# Shaping an antibody interface against an HMA domain

The starting design is an antibody Fv, with heavy (HC) and light (LC) variable domains, modelled against an HMA domain-containing protein from Candidatus Lambdaproteobacteria.

Target: MKNATLKVEKMKCGGCTSKVEGIAKEFGLAEAKASFETGLLELGFEGDPDLNQLAQKITQAGYPAQLG

Starting design: VH: QVQLVQSGGEVKKPGASVKVSCKASGYISTTDVVSWVRQAPGQGLEWMGWIVFHKGTTNYEQKFQGRVTMTTDTSTGTAYMELRSLTSDDTAVYYCARKKKDLSAKKDIYGFSVWGQGTTVTVSS VL: DIQLTQSPDSLAVSLGERATINCKSSQSLLYELYNKDALAWYQQKPGQPPKLLIYWASDRFSGVPDRFSGSGSGTDFTLTISSLQAEDVAVYYCQQLYTPPYTFGGGTKVDIK

Computed backbone of the complex, before any changes:
Amino acid sequence: MKNATLKVEKMKCGGCTSKVEGIAKEFGLAEAKASFETGLLELGFEGDPDLNQLAQKITQAGYPAQLG
Amino acid sequence: QVQLVQSGGEVKKPGASVKVSCKASGYISTTDVVSWVRQAPGQGLEWMGWIVFHKGTTNYEQKFQGRVTMTTDTSTGTAYMELRSLTSDDTAVYYCARKKKDLSAKKDIYGFSVWGQGTTVTVSS
Amino acid sequence: DIQLTQSPDSLAVSLGERATINCKSSQSLLYELYNKDALAWYQQKPGQPPKLLIYWASDRFSGVPDRFSGSGSGTDFTLTISSLQAEDVAVYYCQQLYTPPYTFGGGTKVDIK
């Protein structure tokens, strides 16, 4: 399993992290763990999903996100 | 096994400051968060705030904002909590605590599973 | 801020009998993706730090005896000790981890009747 991390802003509670994780799983990621404490989304996946596109979808949902 | 070992108890006068240390004995990841919790004699538990260990970002409970400073030293694996302008109401046992992370698990153990032994701070004239 | 109200403040239960402790949250603690609530239960004995018993409202932490169970959802939560033992005399706290500040309930002292 491959791993990556996104920086995700404006997550304030479990509702926010649940929504962000949900977007990642609908995108096809095997694992997604968001933390409003750290502002990080930790991802697990197979293959080569387009993580920049995922970051754009999370951003469009109101949570500015970027690789890194 | 991760353990949190805190500095020894202290006696302070009103108006002084106290700085409590909390040293982790194991690996500390970039995502680790340390919370500070206090308990006055005969009272319940009171969450004071957190610090993200490596990033150094903090979130303080409103009543401590302006009087508390939380820091970390990543080279020694140590978190610190400094409380200023002490009054007798600050007499308490101060704990550091954290969630245990398991990067292989689908979801984390979402509770404070690791606690320091506590540091008694007594504020008296 | 999310307030947690524990009841009762104290409880005396005969050895081997059931103890029931309630925690009510002023807001839902539901983490919708996992369908789990961000609520933890702790046991604290005199002179010791709190010990985690239950997380995600119903998940027993490693090494915690089977007689401890957590239930409830949304705003209403229960810790049950199915057969009270002498070593279970302690103060019990609930805590929400849904959003900071990570508030605790006021505690419930459990004694043997």
């Amino acid at each position: 399993m491959k791993n990556a991390t996104l920086k995700v802003e404006k997550m304030k509670c479990g509702g926010c992290t649940s929504k962000v994780e949900g977007i990642a799983k609908e995108f096809g990621l095997a694992e997604a763990k968001a933390s409003f404490e750290t502002g990080l989304l930790e991802l697990g996946f197979e293959g080569d999903p387009d993580l920049n596109q995922l970051a754009q979808k999370i951003t469009q949902a109101g949570y500015p996100a970027q690789l890194g | 096994q991760v353990q949190l070992v805190q500095s020894g108890g202290e006696v302070k006068k009103p108006g002084a400051s106290v700085k409590v240390s909390c040293k982790a004995s194991g690996y500390i990841s970039t995502t680790d968060v340390v919370s500070w919790v206090r308990q006055a004699p005969g009272q319940g538990l009171e969450w004071m705030g957190w610090i993200v260990f490596h990033k150094g970002t903090t979130n303080y409970e409103q009543k401590f904002q302006g009087r508390v400073t939380m820091t970390t030293d990543t080279s020694t694996g140590t978190a610190y909590m400094e409380l200023r302008s002490l009054t007798s109401d600050d007499t308490a046992v101060y704990y550091c605590a954290r969630k245990k992370k398991d990067l292989s698990a689908k979801k984390d153990i979402y509770g404070f599973s690791v606690w320091g032994q506590g540091t008694t701070v007594t504020v008296s004239s | 801020d999310i307030q947690l109200t524990q009841s009762p403040d104290s409880l005396a239960v005969s050895l081997g009998e059931r103890a029931t402790i309630n925690c009510k949250s002023s807001q839902s603690l539901l983490y919708e993706l996992y369908n789990k609530d961000a609520l933890a239960w702790y046991q604290q004995k005199p002179g010791q730090p709190p010990k985690l018993l239950i997380y995600w409202a119903s998940d027993r932490f490693s090494g915690v005896p089977d007689r401890f169970s957590g239930s409830g959802s949304g705003t209403d939560f229960t810790l049950t000790i199915s057969s009270l033992q002498a070593e279970d005399v302690a103060v019990y706290y609930c805590q929400q981890l849904y959003t900071p500040p990570y508030t605790f309930g006021g505690g419930t002292k459990v004694d043997i009747k």

Numbering runs sequentially along each chain. Residues marked HC or LC belong to the antibody, and unmarked ones to the target.

The light chain meets a target helix running from Gly14, along with the loop just before it. Both chains gather around the target loop bearing Phe36 and Glu37, where HC Trp50 packs and HC Lys99 forms a salt bridge. CDR-H3 also reaches Lys33 on a strand.

All structures and binding outcomes here are computed, not measured. Each design is compared with the working design, meaning the best so far.

## 1. LC Tyr98Gln

Q: LC Tyr98, in CDR-L3, packs against Cys13 and Gly14, shares a backbone-to-backbone hydrogen bond with Gly14, and hydrogen-bonds to the Gly15 backbone. Is glutamine here likely to strengthen binding?

A: No, it is predicted to weaken it greatly, and the mutation is dropped. No reliable pose emerges. Glycines leave the helix backbone exposed, and a flexible amide probably covers it less well than a flat ring.

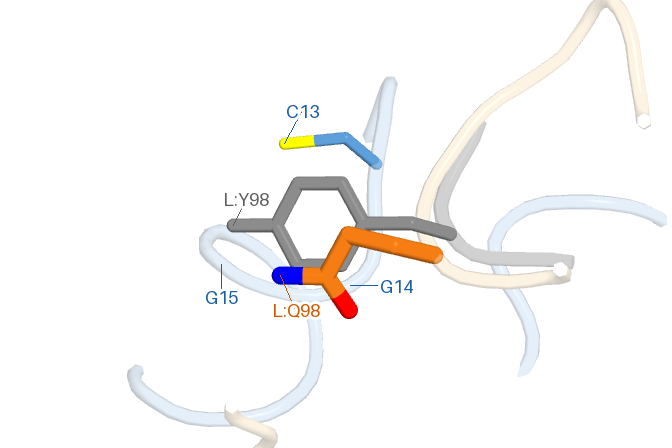
LC Tyr98Gln beside Cys13, Gly14 and Gly15, with the old side chain gray, the new one orange and target residues blue. Throughout, dashed lines are the polar contacts of just the one model drawn; some don't hold up in repeat predictions, and the text doesn't count them.

## 2. LC Leu97Tyr

Q: LC Leu97, also in CDR-L3, only grazes Phe36. How would you characterise the effect of tyrosine here?

A: Very unfavourable: predicted binding suffers badly, so leucine stays. The complex cannot be placed with confidence. So slight a contact does not explain this, though the larger ring may distort the loop.

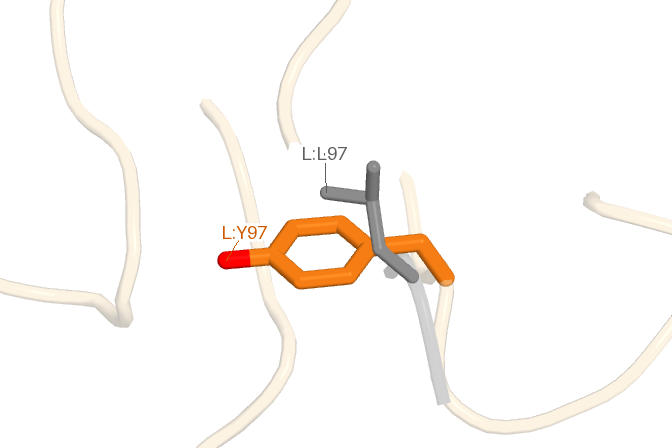
LC Leu97Tyr, with no target residue near enough to draw.

## 3. HC Asp108Asn

Q: HC Asp108, in CDR-H3, forms a salt bridge with Lys33. Is it correct to say that the asparagine variant outperforms the working design?

A: No, it is predicted to underperform by a wide margin and is set aside. It has no dependable pose. Asparagine keeps the size but removes the charge, suggesting that Lys33 needs a negative partner.

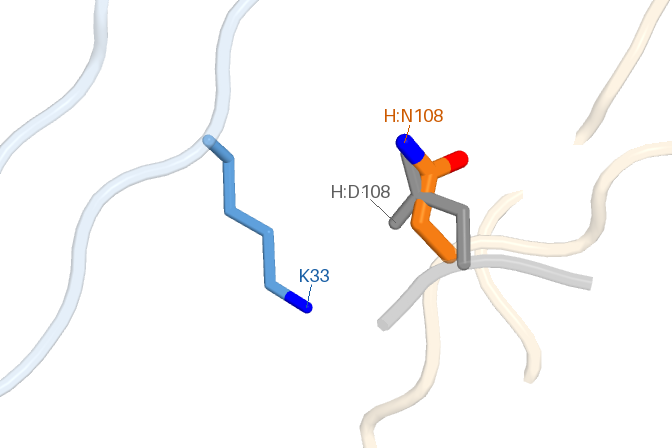
HC Asp108Asn beside Lys33.

## 4. HC Tyr110Leu

Q: HC Tyr110, in CDR-H3, just brushes Phe36. Can you tell whether leucine here damages the interface?

A: No damage is predicted: binding benefits greatly, and this becomes the working design. HC Leu110 makes no lasting target contact, but HC Lys101 gains a salt bridge with Glu42. The effect may be indirect, with a smaller side chain letting the loop settle differently.

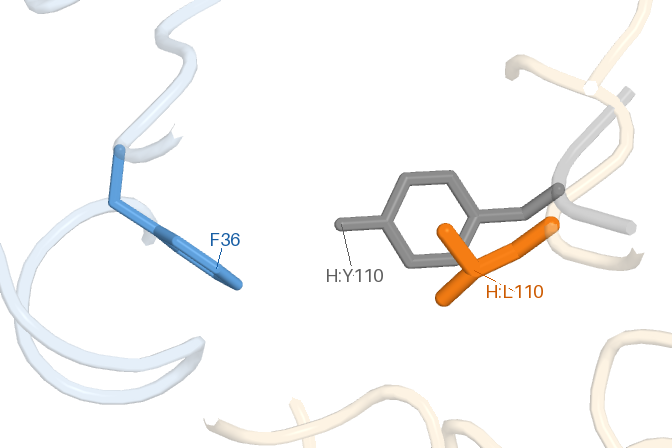
HC Tyr110Leu beside Phe36.

## 5. LC Tyr98Gln with HC Leu110 in place

Q: LC Tyr98 still lies against Cys13 and Gly14 and bonds to the Gly14 and Gly15 backbone. If the glutamine variant were built on this background, would it beat the working design?

A: Probably not; it is predicted to fall far short, and tyrosine stays. Again the pose is uncertain. The heavy-chain mutation apparently cannot make up for losing this ring.

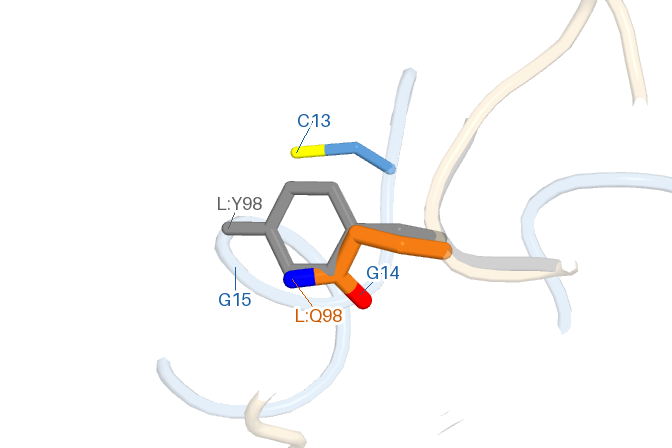
LC Tyr98Gln beside Cys13, Gly14 and Gly15.

## 6. HC Leu103Asp

Q: HC Leu103, in CDR-H3, has no persistent contact with the target. Is aspartate here likely to strengthen binding?

A: No, the predicted effect is about neutral, and the mutation is not kept. HC Asp103 finds no steady partner either. The HC Lys101 salt bridge with Glu42 disappears, as does a backbone hydrogen bond between HC Ala105 and Lys33. Both seem dispensable, so that bridge alone is unlikely to explain design 4.

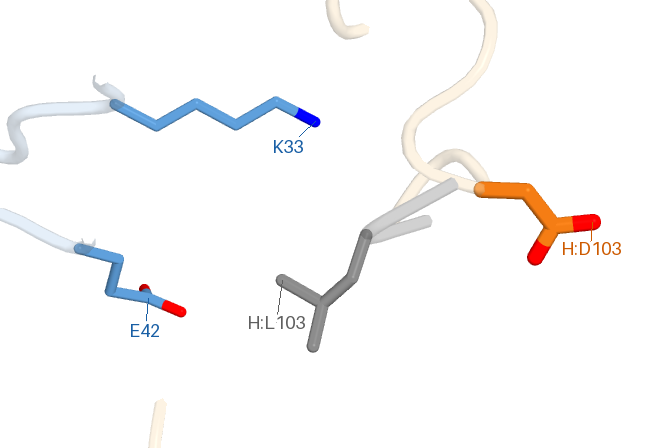
HC Leu103Asp with Lys33 and Glu42.

## 7. LC Tyr102Ala

Q: LC Tyr102, in CDR-L3, packs against Phe36 and Glu37 and hydrogen-bonds to Glu37. How would you characterise the effect of alanine here?

A: Unfavourable: predicted binding suffers, so tyrosine stays. LC Ala102 has no steady hold on the target. A methyl group is probably too short to reach this loop, though the ring and hydroxyl go together and their contributions cannot be separated.

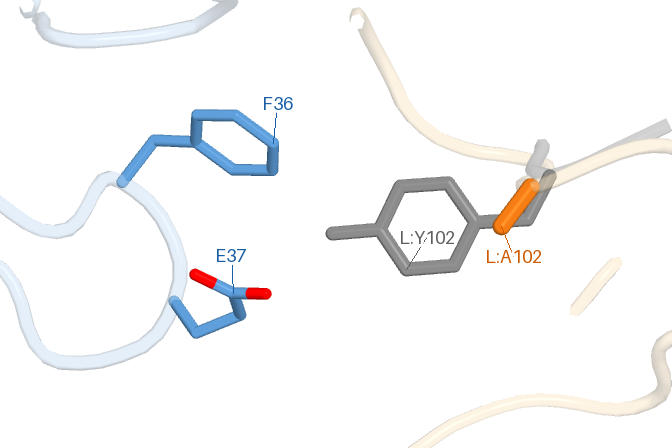
LC Tyr102Ala beside Phe36 and Glu37.

## 8. LC Thr99Tyr

Q: LC Thr99, in CDR-L3, hydrogen-bonds to the Lys12 backbone and packs against Cys13. Is it correct to say that the tyrosine variant outperforms the working design?

A: No, it underperforms badly in the prediction and is discarded. LC Tyr99 still touches Cys13, but the Lys12 bond is gone, along with the bridge from HC Lys101 to Glu42. Threonine holds its hydroxyl near its own backbone, and tyrosine's probably overshoots.

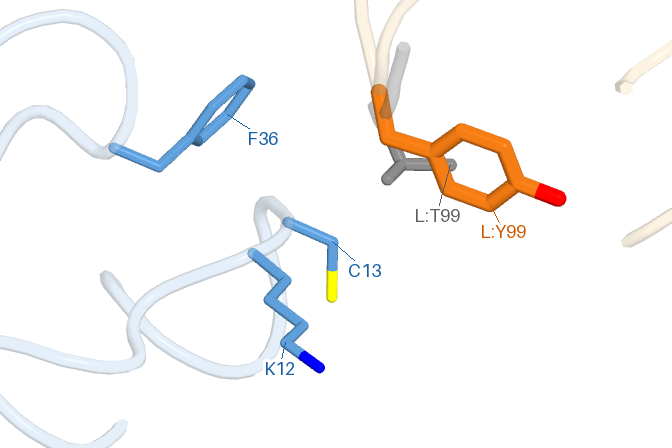
LC Thr99Tyr with Lys12, Cys13 and Phe36.

## 9. LC Tyr98Leu

Q: LC Tyr98 covers Cys13 and Gly14, with hydrogen bonds to the Gly14 and Gly15 backbone. Can you tell whether leucine here damages the interface?

A: Yes, predicted binding suffers severely, and the working design stands. No trustworthy pose is found. Since both polar glutamine and nonpolar leucine fare poorly, the site probably needs more than hydrogen bonding or hydrophobicity alone.

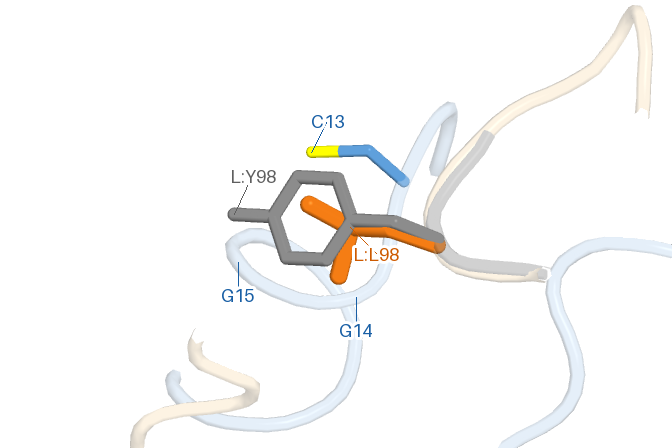
LC Tyr98Leu laid onto the earlier design's pose, beside Cys13, Gly14 and Gly15.

## 10. LC Tyr98Trp

Q: LC Tyr98 makes the same contacts with Cys13, Gly14 and Gly15. If the tryptophan variant were built, would it beat the working design?

A: Most likely, yes. Predicted binding improves, and the mutation joins HC Tyr110Leu in the working design. LC Trp98 keeps the backbone bond with Gly14 and packs across Cys13, Gly14 and now Gly15, although the hydrogen bond to Gly15 is lost.

Nearby, LC Tyr31 gains packing against Thr17 and hydrogen bonds to Thr17 and the Ser18 backbone, while HC Ala105 loses its bond to Lys33. Taken with glutamine and leucine, this suggests that a broad aromatic face matters more here than a hydroxyl.

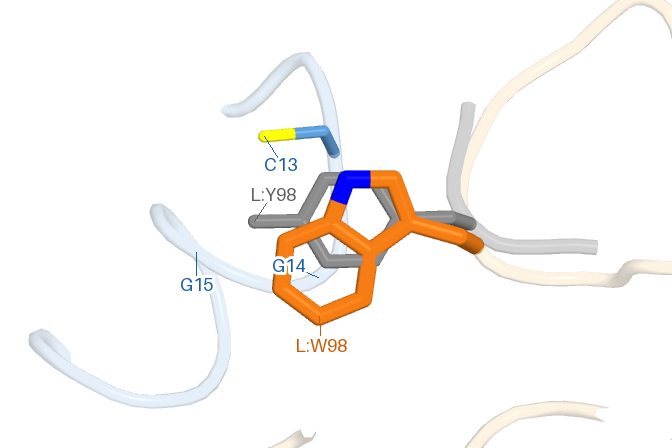
LC Tyr98Trp beside Cys13, Gly14 and Gly15.

## 11. LC Leu33Phe

Q: LC Leu33, in CDR-L1, packs along the helix at Ser18, Glu21 and Gly22 and makes a backbone hydrogen bond to Ser18. Is phenylalanine here likely to strengthen binding?

A: No, it is expected to weaken it sharply, so leucine stays. LC Phe33 keeps those contacts and also reaches Lys25. However, LC Tyr31 loses its packing against Ser18 and its hydrogen bonds to Glu21 and the Ser18 backbone. The added bulk probably displaces this neighbour.

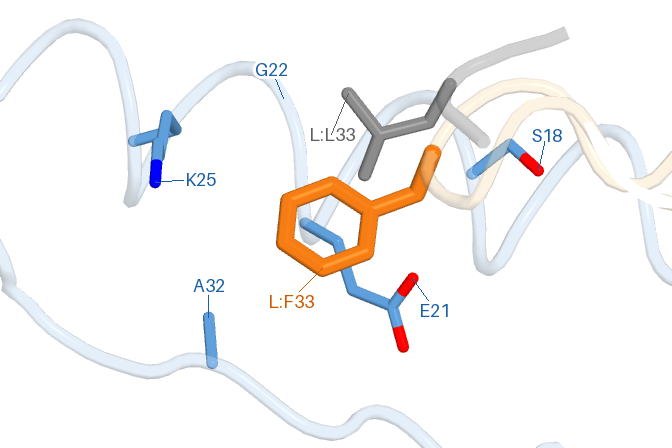
LC Leu33Phe with Ser18, Glu21, Gly22, Lys25 and Ala32.

## 12. LC Tyr31Thr

Q: LC Tyr31, in CDR-L1, packs against Gly14, Thr17 and Ser18 and hydrogen-bonds to Thr17, Glu21 and the Ser18 backbone. How would you characterise the effect of threonine here?

A: Very unfavourable: predicted binding drops steeply, and the mutation is left behind. The pose becomes unreliable. Threonine retains a hydroxyl but is probably too short to deliver it to the same partners.

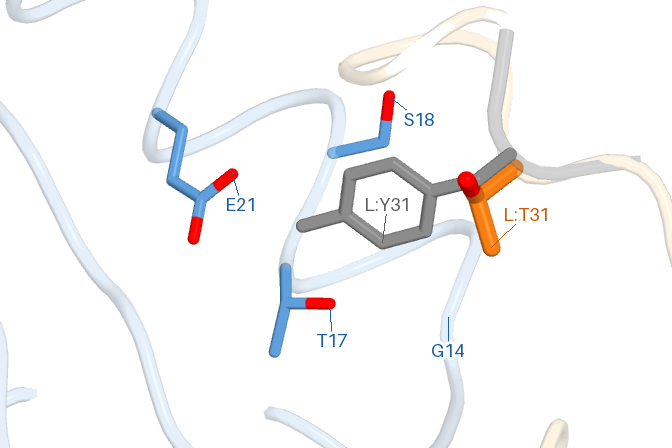
LC Tyr31Thr laid onto the earlier design's pose, with Gly14, Thr17, Ser18 and Glu21.

## 13. LC Tyr34Ile

Q: LC Tyr34, in CDR-L1, hydrogen-bonds to Glu21. Is it correct to say that the isoleucine variant outperforms the working design?

A: No, it is predicted to do far worse, so tyrosine stays. No convincing pose is obtained. Isoleucine's side chain cannot donate a hydrogen bond to the carboxylate, and losing the ring may also hurt.

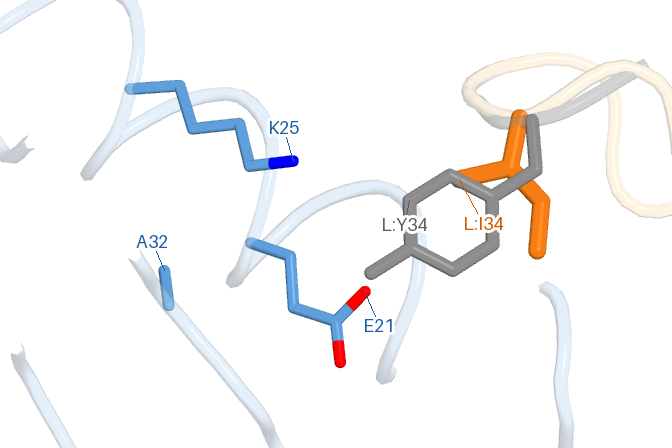
LC Tyr34Ile laid onto the earlier design's pose, with Glu21, Lys25 and Ala32.

## 14. HC Lys101His

Q: In the current working design, HC Lys101 of CDR-H3 only skims Glu42. Can you tell whether histidine here damages the interface?

A: Predicted binding holds about level, and the mutation is not adopted. HC His101 touches Glu42 just as lightly. As in design 6, this pairing appears to contribute little.

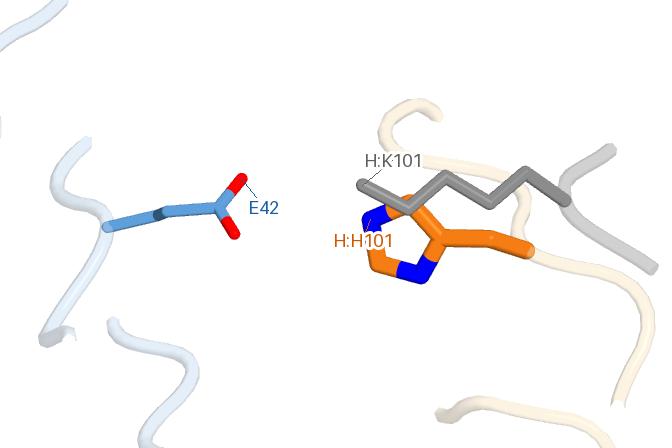
HC Lys101His beside Glu42.

## 15. HC Leu103Phe

Q: HC Leu103 still makes no lasting target contact. If the phenylalanine variant were built, would it beat the working design?

A: Probably not; they are predicted to be about even, and leucine remains. HC Phe103 does not engage the target either. Tolerating both an acid and an aromatic ring suggests that this side chain lies outside the interface.

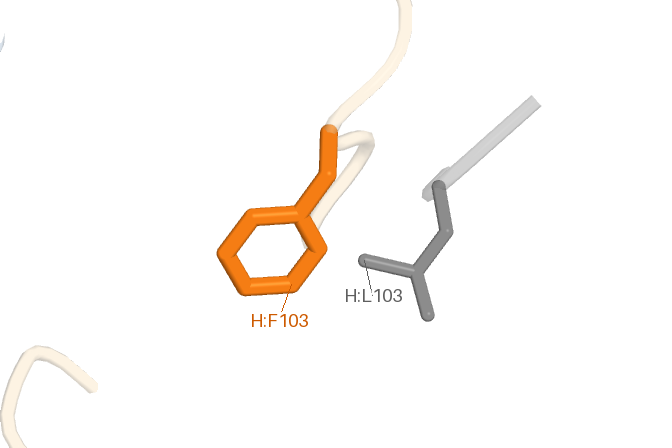
HC Leu103Phe, with no target residue near enough to draw.

## 16. LC Tyr31Phe

Q: LC Tyr31 rests against Gly14, Thr17 and Ser18, with hydrogen bonds to Thr17, Glu21 and the Ser18 backbone. Is phenylalanine here likely to strengthen binding?

A: No, it is predicted to weaken it greatly, and tyrosine stays. The complex has no well-defined pose. Only the hydroxyl is removed, which points to its hydrogen bonds as important. Together with threonine, this suggests the site needs a hydroxyl held at a ring's length.

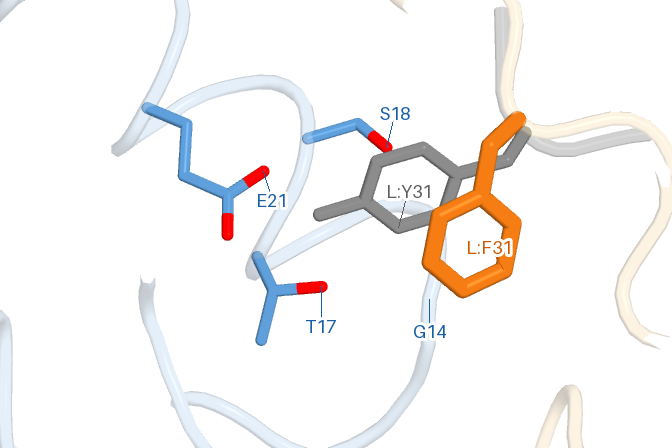
LC Tyr31Phe laid onto the earlier design's pose, with Gly14, Thr17, Ser18 and Glu21.

## The final design

The best design overall carries HC Tyr110Leu/LC Tyr98Trp. It is predicted to bind far better than the starting design, with moderate confidence in the modelled interface.

Final design: VH: QVQLVQSGGEVKKPGASVKVSCKASGYISTTDVVSWVRQAPGQGLEWMGWIVFHKGTTNYEQKFQGRVTMTTDTSTGTAYMELRSLTSDDTAVYYCARKKKDLSAKKDILGFSVWGQGTTVTVSS VL: DIQLTQSPDSLAVSLGERATINCKSSQSLLYELYNKDALAWYQQKPGQPPKLLIYWASDRFSGVPDRFSGSGSGTDFTLTISSLQAEDVAVYYCQQLWTPPYTFGGGTKVDIK

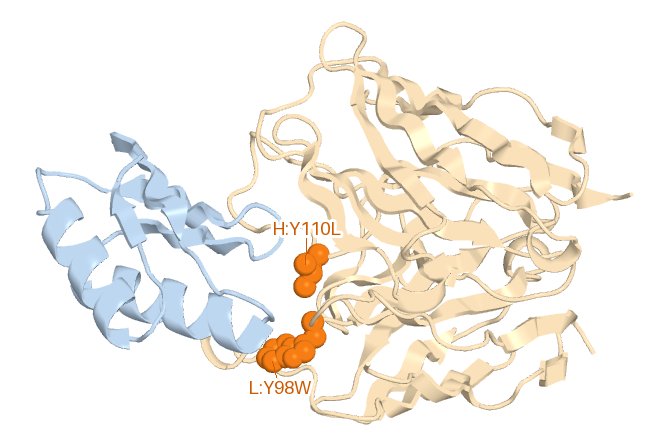
The whole final complex, with the target pale blue, the binder pale orange and side chains that differ from the start as orange spheres.

## What this target wants

Along the helix, the predictions favour a broad aromatic at LC 98 over Cys13, Gly14 and Gly15, with tryptophan ahead of tyrosine. They favour tyrosines at LC 31 and LC 34, offering hydroxyls around Thr17, Ser18 and Glu21, and leucine at LC 33. The Lys12 backbone suits a short hydroxyl-bearing residue at LC 99.

Elsewhere, they favour a negative charge at HC 108 for Lys33, and tyrosine at LC 102 for Phe36 and Glu37. HC Val33, HC Trp50, HC Lys99 and LC Pro100 also contact that loop, but their importance is untested. Leucine is preferred to tyrosine at HC 110, while HC 101 and HC 103 tolerate the substitutions tried.

The predictions argue against neutralising HC Asp108, stripping the ring from LC 98 or LC 102, removing the tyrosine hydroxyls in contact with Glu21, and putting bulky aromatics at LC 33, LC 97 or LC 99.